Researcher: The target is an Hpt domain-containing protein from an Actinomycetes bacterium: MFIAQNKNATGGGDGAGPLENDLGPEVYRELLTDFLSHLTSQLAAIKDAAATGDVPAARRMAHQIKGTALSFGAVHLDELADRLLRLDPDEGELLRLCAGDVEEEVGQLQAD

The starting nanobody, numbered sequentially along its chain, is: QVQLQESGGGLVQAGGSLRLSCAASEHITDDYTLGWFRQAPGKEREFVAAIMLLFNYSYYADSVKGRFTISRDNAKRTQYLQMSSLKPEDTAVYYCAAREGAYLGRTAEEWDYWGQGTQVTVSS

Computed backbone of the complex, before any changes:
């Protein structure tokens, strides 16, 4: 499914391979800035969903995050998105806990 | 599932222009990359253009750069390939394609979903 076997990768260990290997540093930096900006909006939506117990809304945001996280090497964010995707609609308490983890991770990614 | 349907193909004179459209089902979200490939008789399907939706970032095969432009409408369910300065070498069946994620895929094996194709014929 993913194009994990990028020819510029050092082997099968790269999984999805970050976009940095495929772009020059200037273009990659521009896309990374956009990625981090989108994360801010996605985090806000996840926090709103957590406040109202709206698991389906959180899962929609998690799906979007998974579509891009590995392309920028955000492996832990991808794992957190997987946790959100596994939530049942009646698991609002788990949603609130995972939203906190996502907030912490987004904060770390943006500090870098 | 993702479903793609092309339209807008036809016959056009060299130097002319044509716009292809690709309508996508509701399962296409902003985390997808949409693209176009083409296949001339006796040749393998070759990359033409793509757009990473989340970033509104487009990339092109060298053979079409400067002549073709990929875009999408604000509804994010239709993409377009504007073709200008057409040459007989552009004659092919054009396929709309989609894949999940923000990747710079240029080979057909990297793409998961395909339309049925629309014929573009450029007469000399």

Modeller: All structures and changes in binding here are computed predictions, not measurements.

Researcher: The first mutant is M52R/Y57S, in the binder's CDR2. Met52 grazes target Leu31, while Tyr57 rests against target Val27 and Leu31. What happens?

Modeller: It ranks lower, with no reliable binding arrangement. Adding a charge and removing a ring may both suit this greasy patch poorly, but their effects can't be separated.

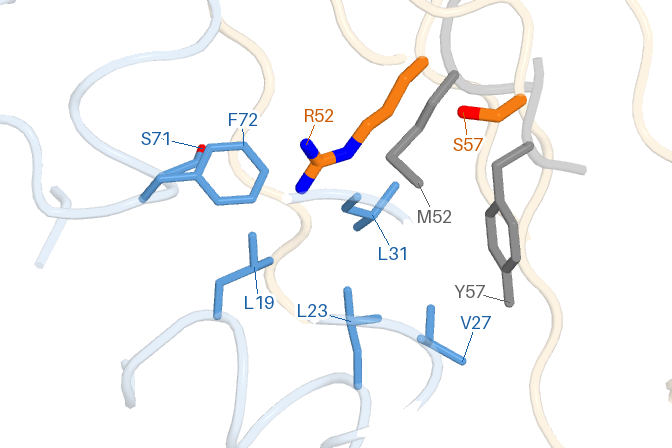
M52R/Y57S near target Leu23, Val27 and Leu31, with old side chains gray, new ones orange and target residues blue. The close-ups each come from a single predicted structure, whose polar contacts are dashed; some don't hold up in repeat predictions, and the text doesn't count them.

Researcher: What about L54F, where the CDR2 leucine leans on target His38?

Modeller: The ranking is about the same, so the parent sequence stays. The binder shifts, and Phe54 touches both His38 and target Thr68. The ring apparently fits without adding much.

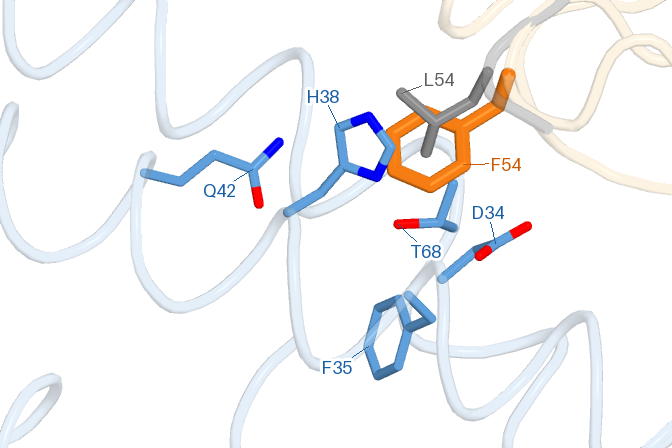
L54F with target His38 and Thr68.

Researcher: In CDR1, Asp31 lies against target Gln64. How does D31N do?

Modeller: Predicted binding is essentially unchanged, and the swap isn't kept. In a shifted pose, Asn31 still meets Gln64 and hydrogen-bonds to the backbone of target His63. Asparagine can donate such a bond, but it brings no evident gain.

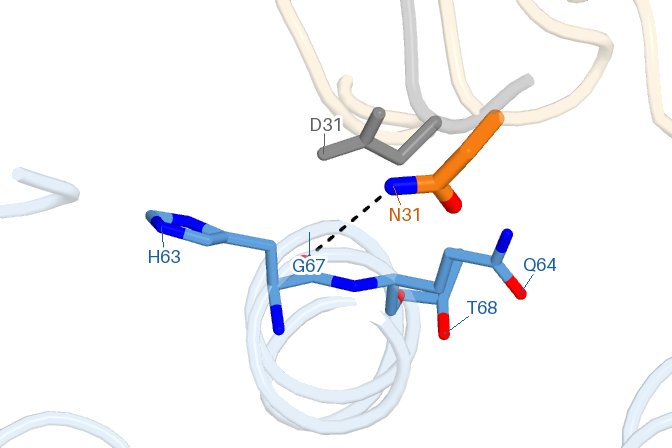
D31N with target His63 and Gln64.

Researcher: Y57L/G101R changes the tyrosine on target Val27 and Leu31, plus a CDR3 glycine that brushes target Gly67.

Modeller: That is predicted to weaken binding, and no dependable pose emerges. Leucine may cover less than the ring did, or arginine may crowd the helix at Gly67.

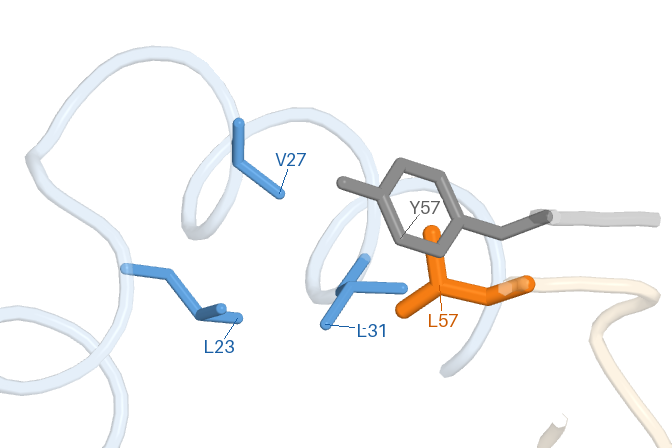
Y57L with target Leu23, Val27 and Leu31.

Researcher: And Y57V/E110N? Tyr57 has those same partners, while CDR3's Glu110 has no consistent target contact.

Modeller: It ranks lower, with the binder's placement uncertain. All three mutants lacking Tyr57 have fallen, suggesting its broad ring matters, though each carries a second swap.

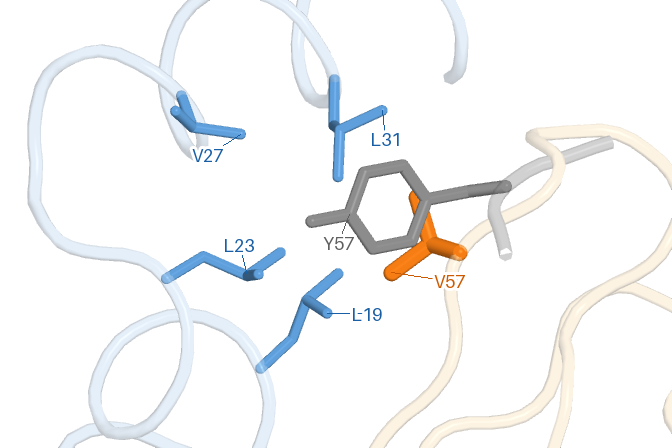
Y57V with target Leu23, Val27 and Leu31.

Researcher: CDR2's Phe55 nestles among target Leu31, Asp34, Phe35 and Phe72. What does F55N do?

Modeller: On this parent sequence, it is predicted to weaken binding. The complex is too uncertain to read, but a small amide plausibly leaves that largely hydrophobic patch uncovered.

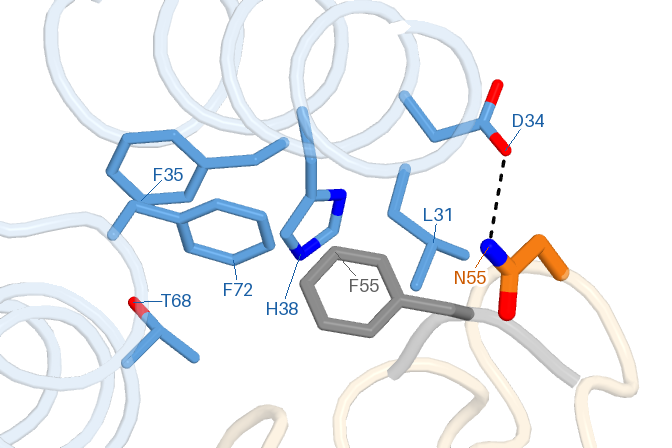
F55N with target Leu31, Asp34, Phe35 and Phe72.

Researcher: Take M52I/L104G. Met52 skims target Leu31, and CDR3's Leu104 sits against target Leu19, Asp22 and Leu23.

Modeller: This ranks higher and becomes the parent sequence. Ile52 lightly touches target Leu19, Leu23 and Leu31, while Gly104 only grazes the leucine's former partners. The binder shifts, and its Gly105 backbone hydrogen-bonds to Asp22, although Asp31 stops packing against target Gln64 and Tyr57 leaves Leu31. A more flexible loop may settle better, but neither swap can be credited alone.

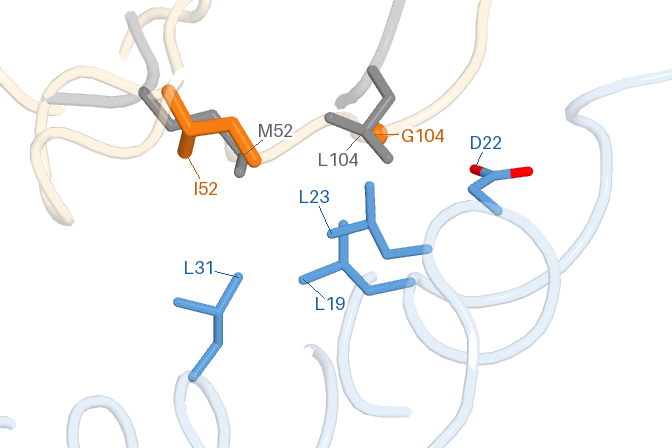
M52I/L104G with target Leu19, Asp22, Leu23 and Leu31.

Researcher: Y59T/G105N alters that glycine bonded to target Asp22, along with a CDR2 tyrosine touching target Leu23.

Modeller: Weaker binding is predicted, without a trustworthy pose. Threonine may fall short of Leu23, or the loop may need glycine's backbone freedom.

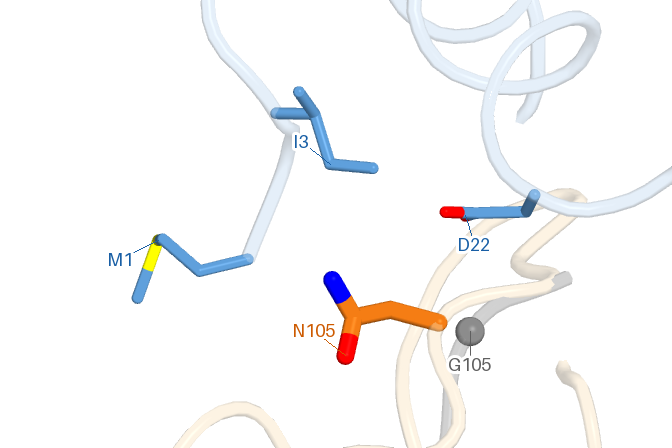
G105N with target Met1, Ile3 and Asp22.

Researcher: In CDR3, Ala102's backbone hydrogen-bonds to target Ser71 and to the backbone of target Gly67. How does A102Q fare?

Modeller: It ranks far lower, and the model can't place it convincingly. Those bonds hold the loop close to the helix, probably leaving too little room for glutamine.

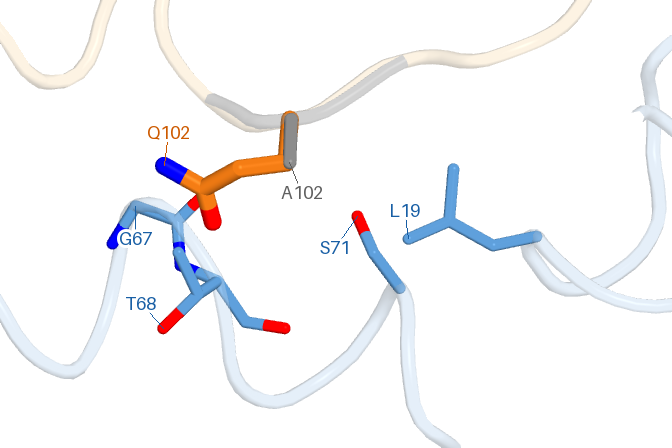
A102Q, overlaid on the parent sequence's pose, with target Gly67, Thr68 and Ser71.

Researcher: Its neighbour Tyr103 only brushes target Leu19 and Asp22. What about Y103D?

Modeller: That is predicted to weaken binding greatly, leaving no reliable pose. Such light contacts hardly explain the drop, though aspartate might repel Asp22, or the ring might support the loop.

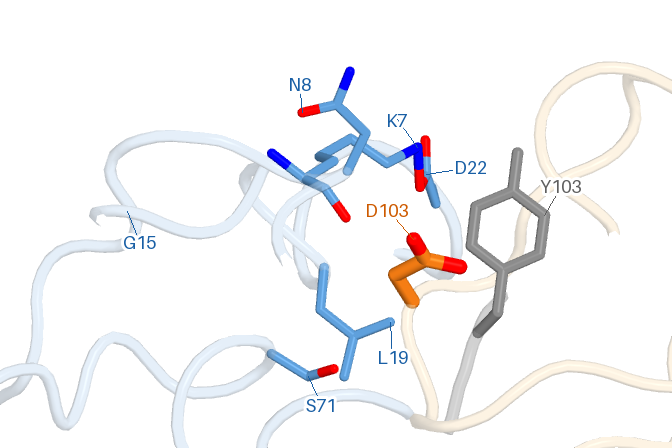
Y103D with target Leu19 and Asp22.

Researcher: Consider L54Y/Y57V. Leu54 meets target His38, and Tyr57 now rests on target Leu23 and Val27.

Modeller: The pair ranks much lower, with no credible docking. Position 54 tolerated a ring earlier, so I suspect the loss of Tyr57, but the parent sequence differs and the added hydroxyl could also matter.

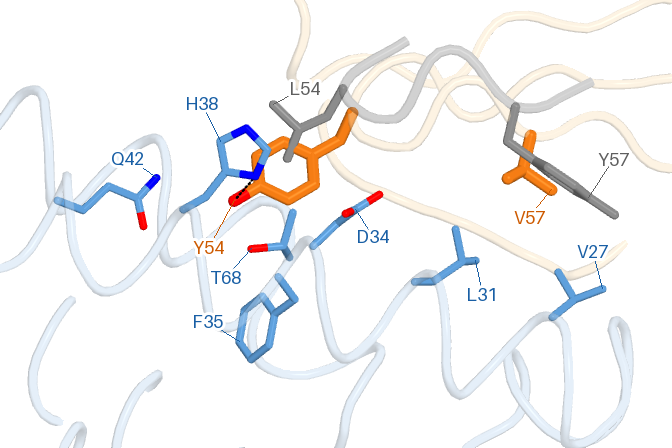
L54Y/Y57V with target Val27, Leu31 and His38.

Researcher: F55Y adds a hydroxyl to the ring lying among target Leu31, Asp34, Phe35 and Phe72.

Modeller: It is predicted to weaken binding sharply, and the pose becomes uncertain. The hydroxyl may make the ring too long for that space, or be buried without a partner.

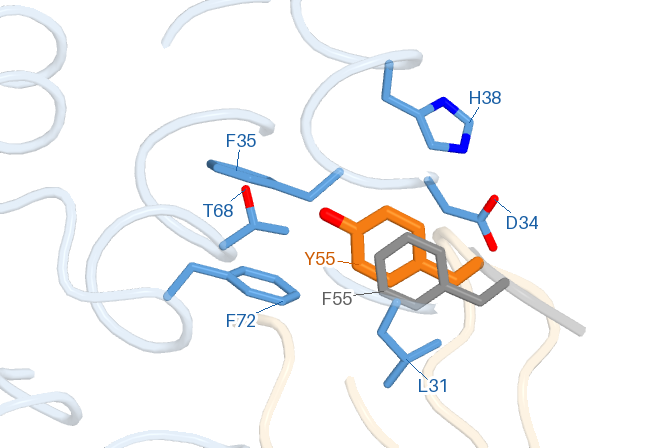
F55Y with target Leu31, Asp34, Phe35 and Phe72.

Researcher: CDR1's Thr29 makes no lasting contact with the target. Does T29S matter?

Modeller: It ranks about level and isn't carried forward. Ser29 has no regular partner either, so the lost methyl group seems unimportant here. Elsewhere, the binder's Glu100 gains a hydrogen bond to target His63.

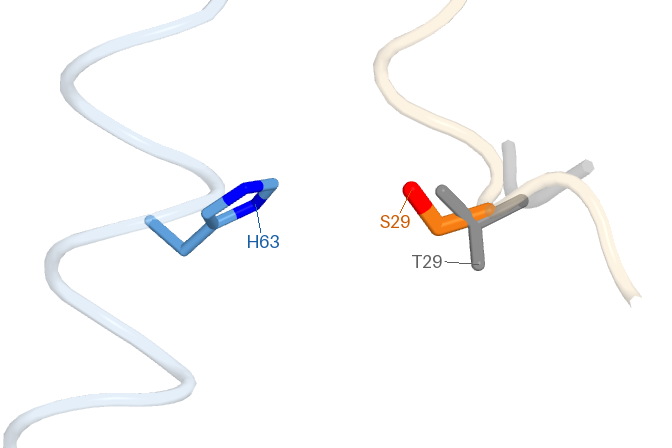
T29S with target His63.

Researcher: What about combining D31N/F55N? Asp31 now grazes target His63 and Gly67, and Phe55 still contacts target Leu31, Asp34, Phe35 and Phe72.

Modeller: Together they are predicted to strengthen binding greatly, giving a new parent sequence. Asn31 settles against Gly67, while Asn55 touches Leu31 and hydrogen-bonds to Asp34. As the binder shifts, its Leu54 takes over Phe35 and Phe72, and its Ile52 packs against Leu31. Binder Tyr57 loses target Leu23, and Ala102 loses its bond to Gly67.

Neighbouring side chains seem to replace the ring, freeing position 55 for a polar role. Neither swap helped singly on the starting sequence, so the gain may depend on their pairing, on M52I/L104G, or both.

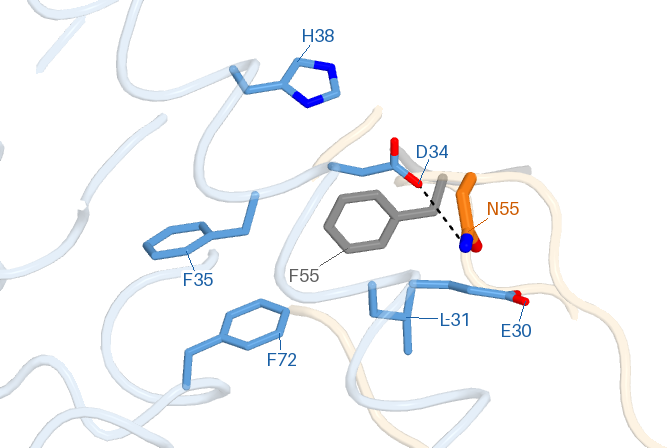
F55N with target Leu31, Asp34, Phe35 and Phe72.

Researcher: In N31Q/Y103R, the asparagine lies on target Gly67 and the tyrosine just reaches target Leu19.

Modeller: This ranks far lower, with no dependable structure. Glutamine may be too long. Both charges have now fared badly at 103, which points to losing the ring more than to repulsion, though this pair can't settle it.

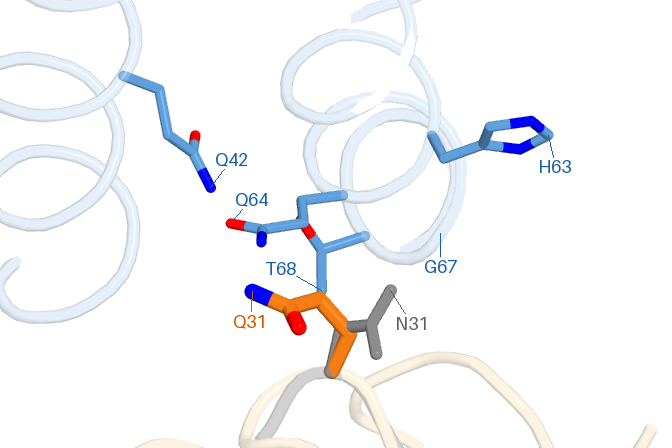
N31Q, overlaid on the parent sequence's pose, with target His63, Gln64 and Gly67.

Researcher: CDR3's Glu100 sits against target Gly67. What does E100N bring?

Modeller: It is predicted to strengthen binding and joins the parent sequence. Asn100 hydrogen-bonds to target His63. The binder's Thr29 and Asn31 now meet target Gln64, and Tyr57 regains target Leu23, while Asn55 loses packing with target Asp34 and Ala102 with target Leu19. Glutamate could also bond to His63, so the benefit may come from a shorter, neutral side chain letting the loops seat better.

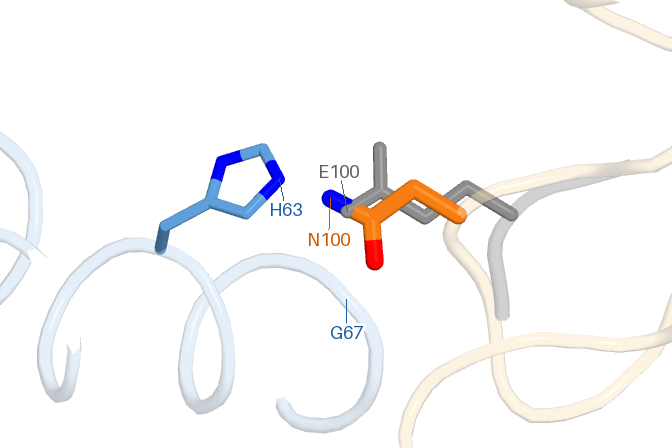
E100N with target His63 and Gly67.

Researcher: With Thr29 now touching target Gln64, how does T29D do?

Modeller: It ranks lower, although Asp29 hydrogen-bonds to Gln64. Stripping water from a charged group may cost more than that bond returns.

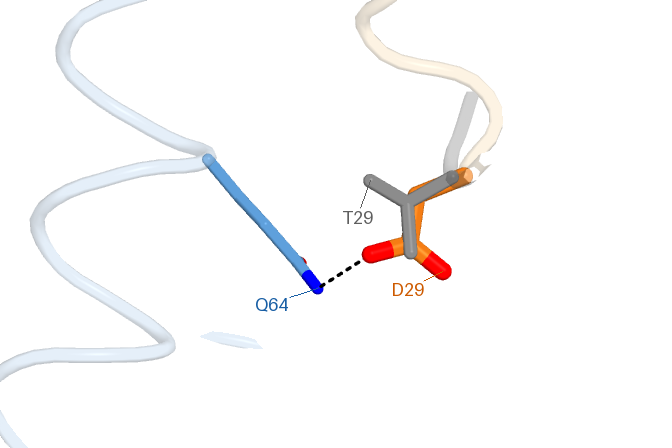
T29D with target Gln64.

Researcher: Next door, Asp30 hydrogen-bonds to target His38. And D30R?

Modeller: That swap is predicted to weaken binding. Arg30 keeps a hydrogen bond to His38 and also packs against it, so the contacts don't explain the decline.

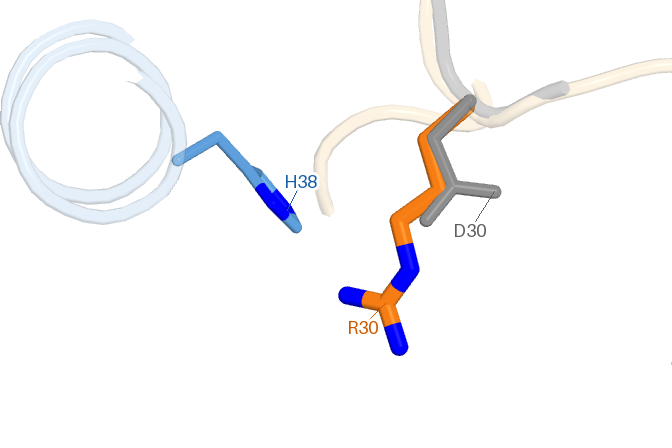
D30R with target His38.

Researcher: Which design is best overall?

Modeller: The one carrying D31N/M52I/F55N/E100N/L104G, which ranks far above the start and has a confidently predicted interface: QVQLQESGGGLVQAGGSLRLSCAASEHITDNYTLGWFRQAPGKEREFVAAIILLNNYSYYADSVKGRFTISRDNAKRTQYLQMSSLKPEDTAVYYCAARNGAYGGRTAEEWDYWGQGTQVTVSS

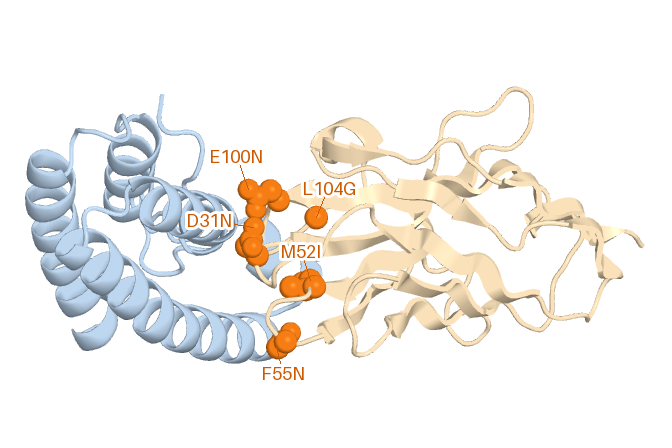
The whole final complex, with the target pale blue, the binder pale orange and side chains differing from the start as orange spheres.

Researcher: What does this target want from a binder?

Modeller: The predictions favor hydrophobic cover from CDR2. Binder Leu54 spans target Leu31, Asp34, Phe35, His38 and Phe72, Ile52 and Asn55 meet Leu31, Tyr57 covers Leu23 and Val27, and Tyr59 adds to Leu23. Asparagine at 55 is favored only alongside the other retained swaps.

In CDR3, they favor small residues at 101 and 102, whose backbones bond to target Gly67, with Ala102 also bonding to Ser71. Binder Tyr103 lies across target Pro18, Leu19, Asp22 and Leu23, and Arg106 forms a salt bridge with Asp22. Compact, neutral polar residues at binder positions 29, 31 and 100 suit target His63, Gln64 and Gly67, while binder Asp30 bonds to target His38.

They disfavor a long side chain at 102, tyrosine at 55, aspartate at 29 or 103, arginine at 30 and, less certainly, losing Tyr57. An extra hydrogen bond alone doesn't guarantee stronger predicted binding.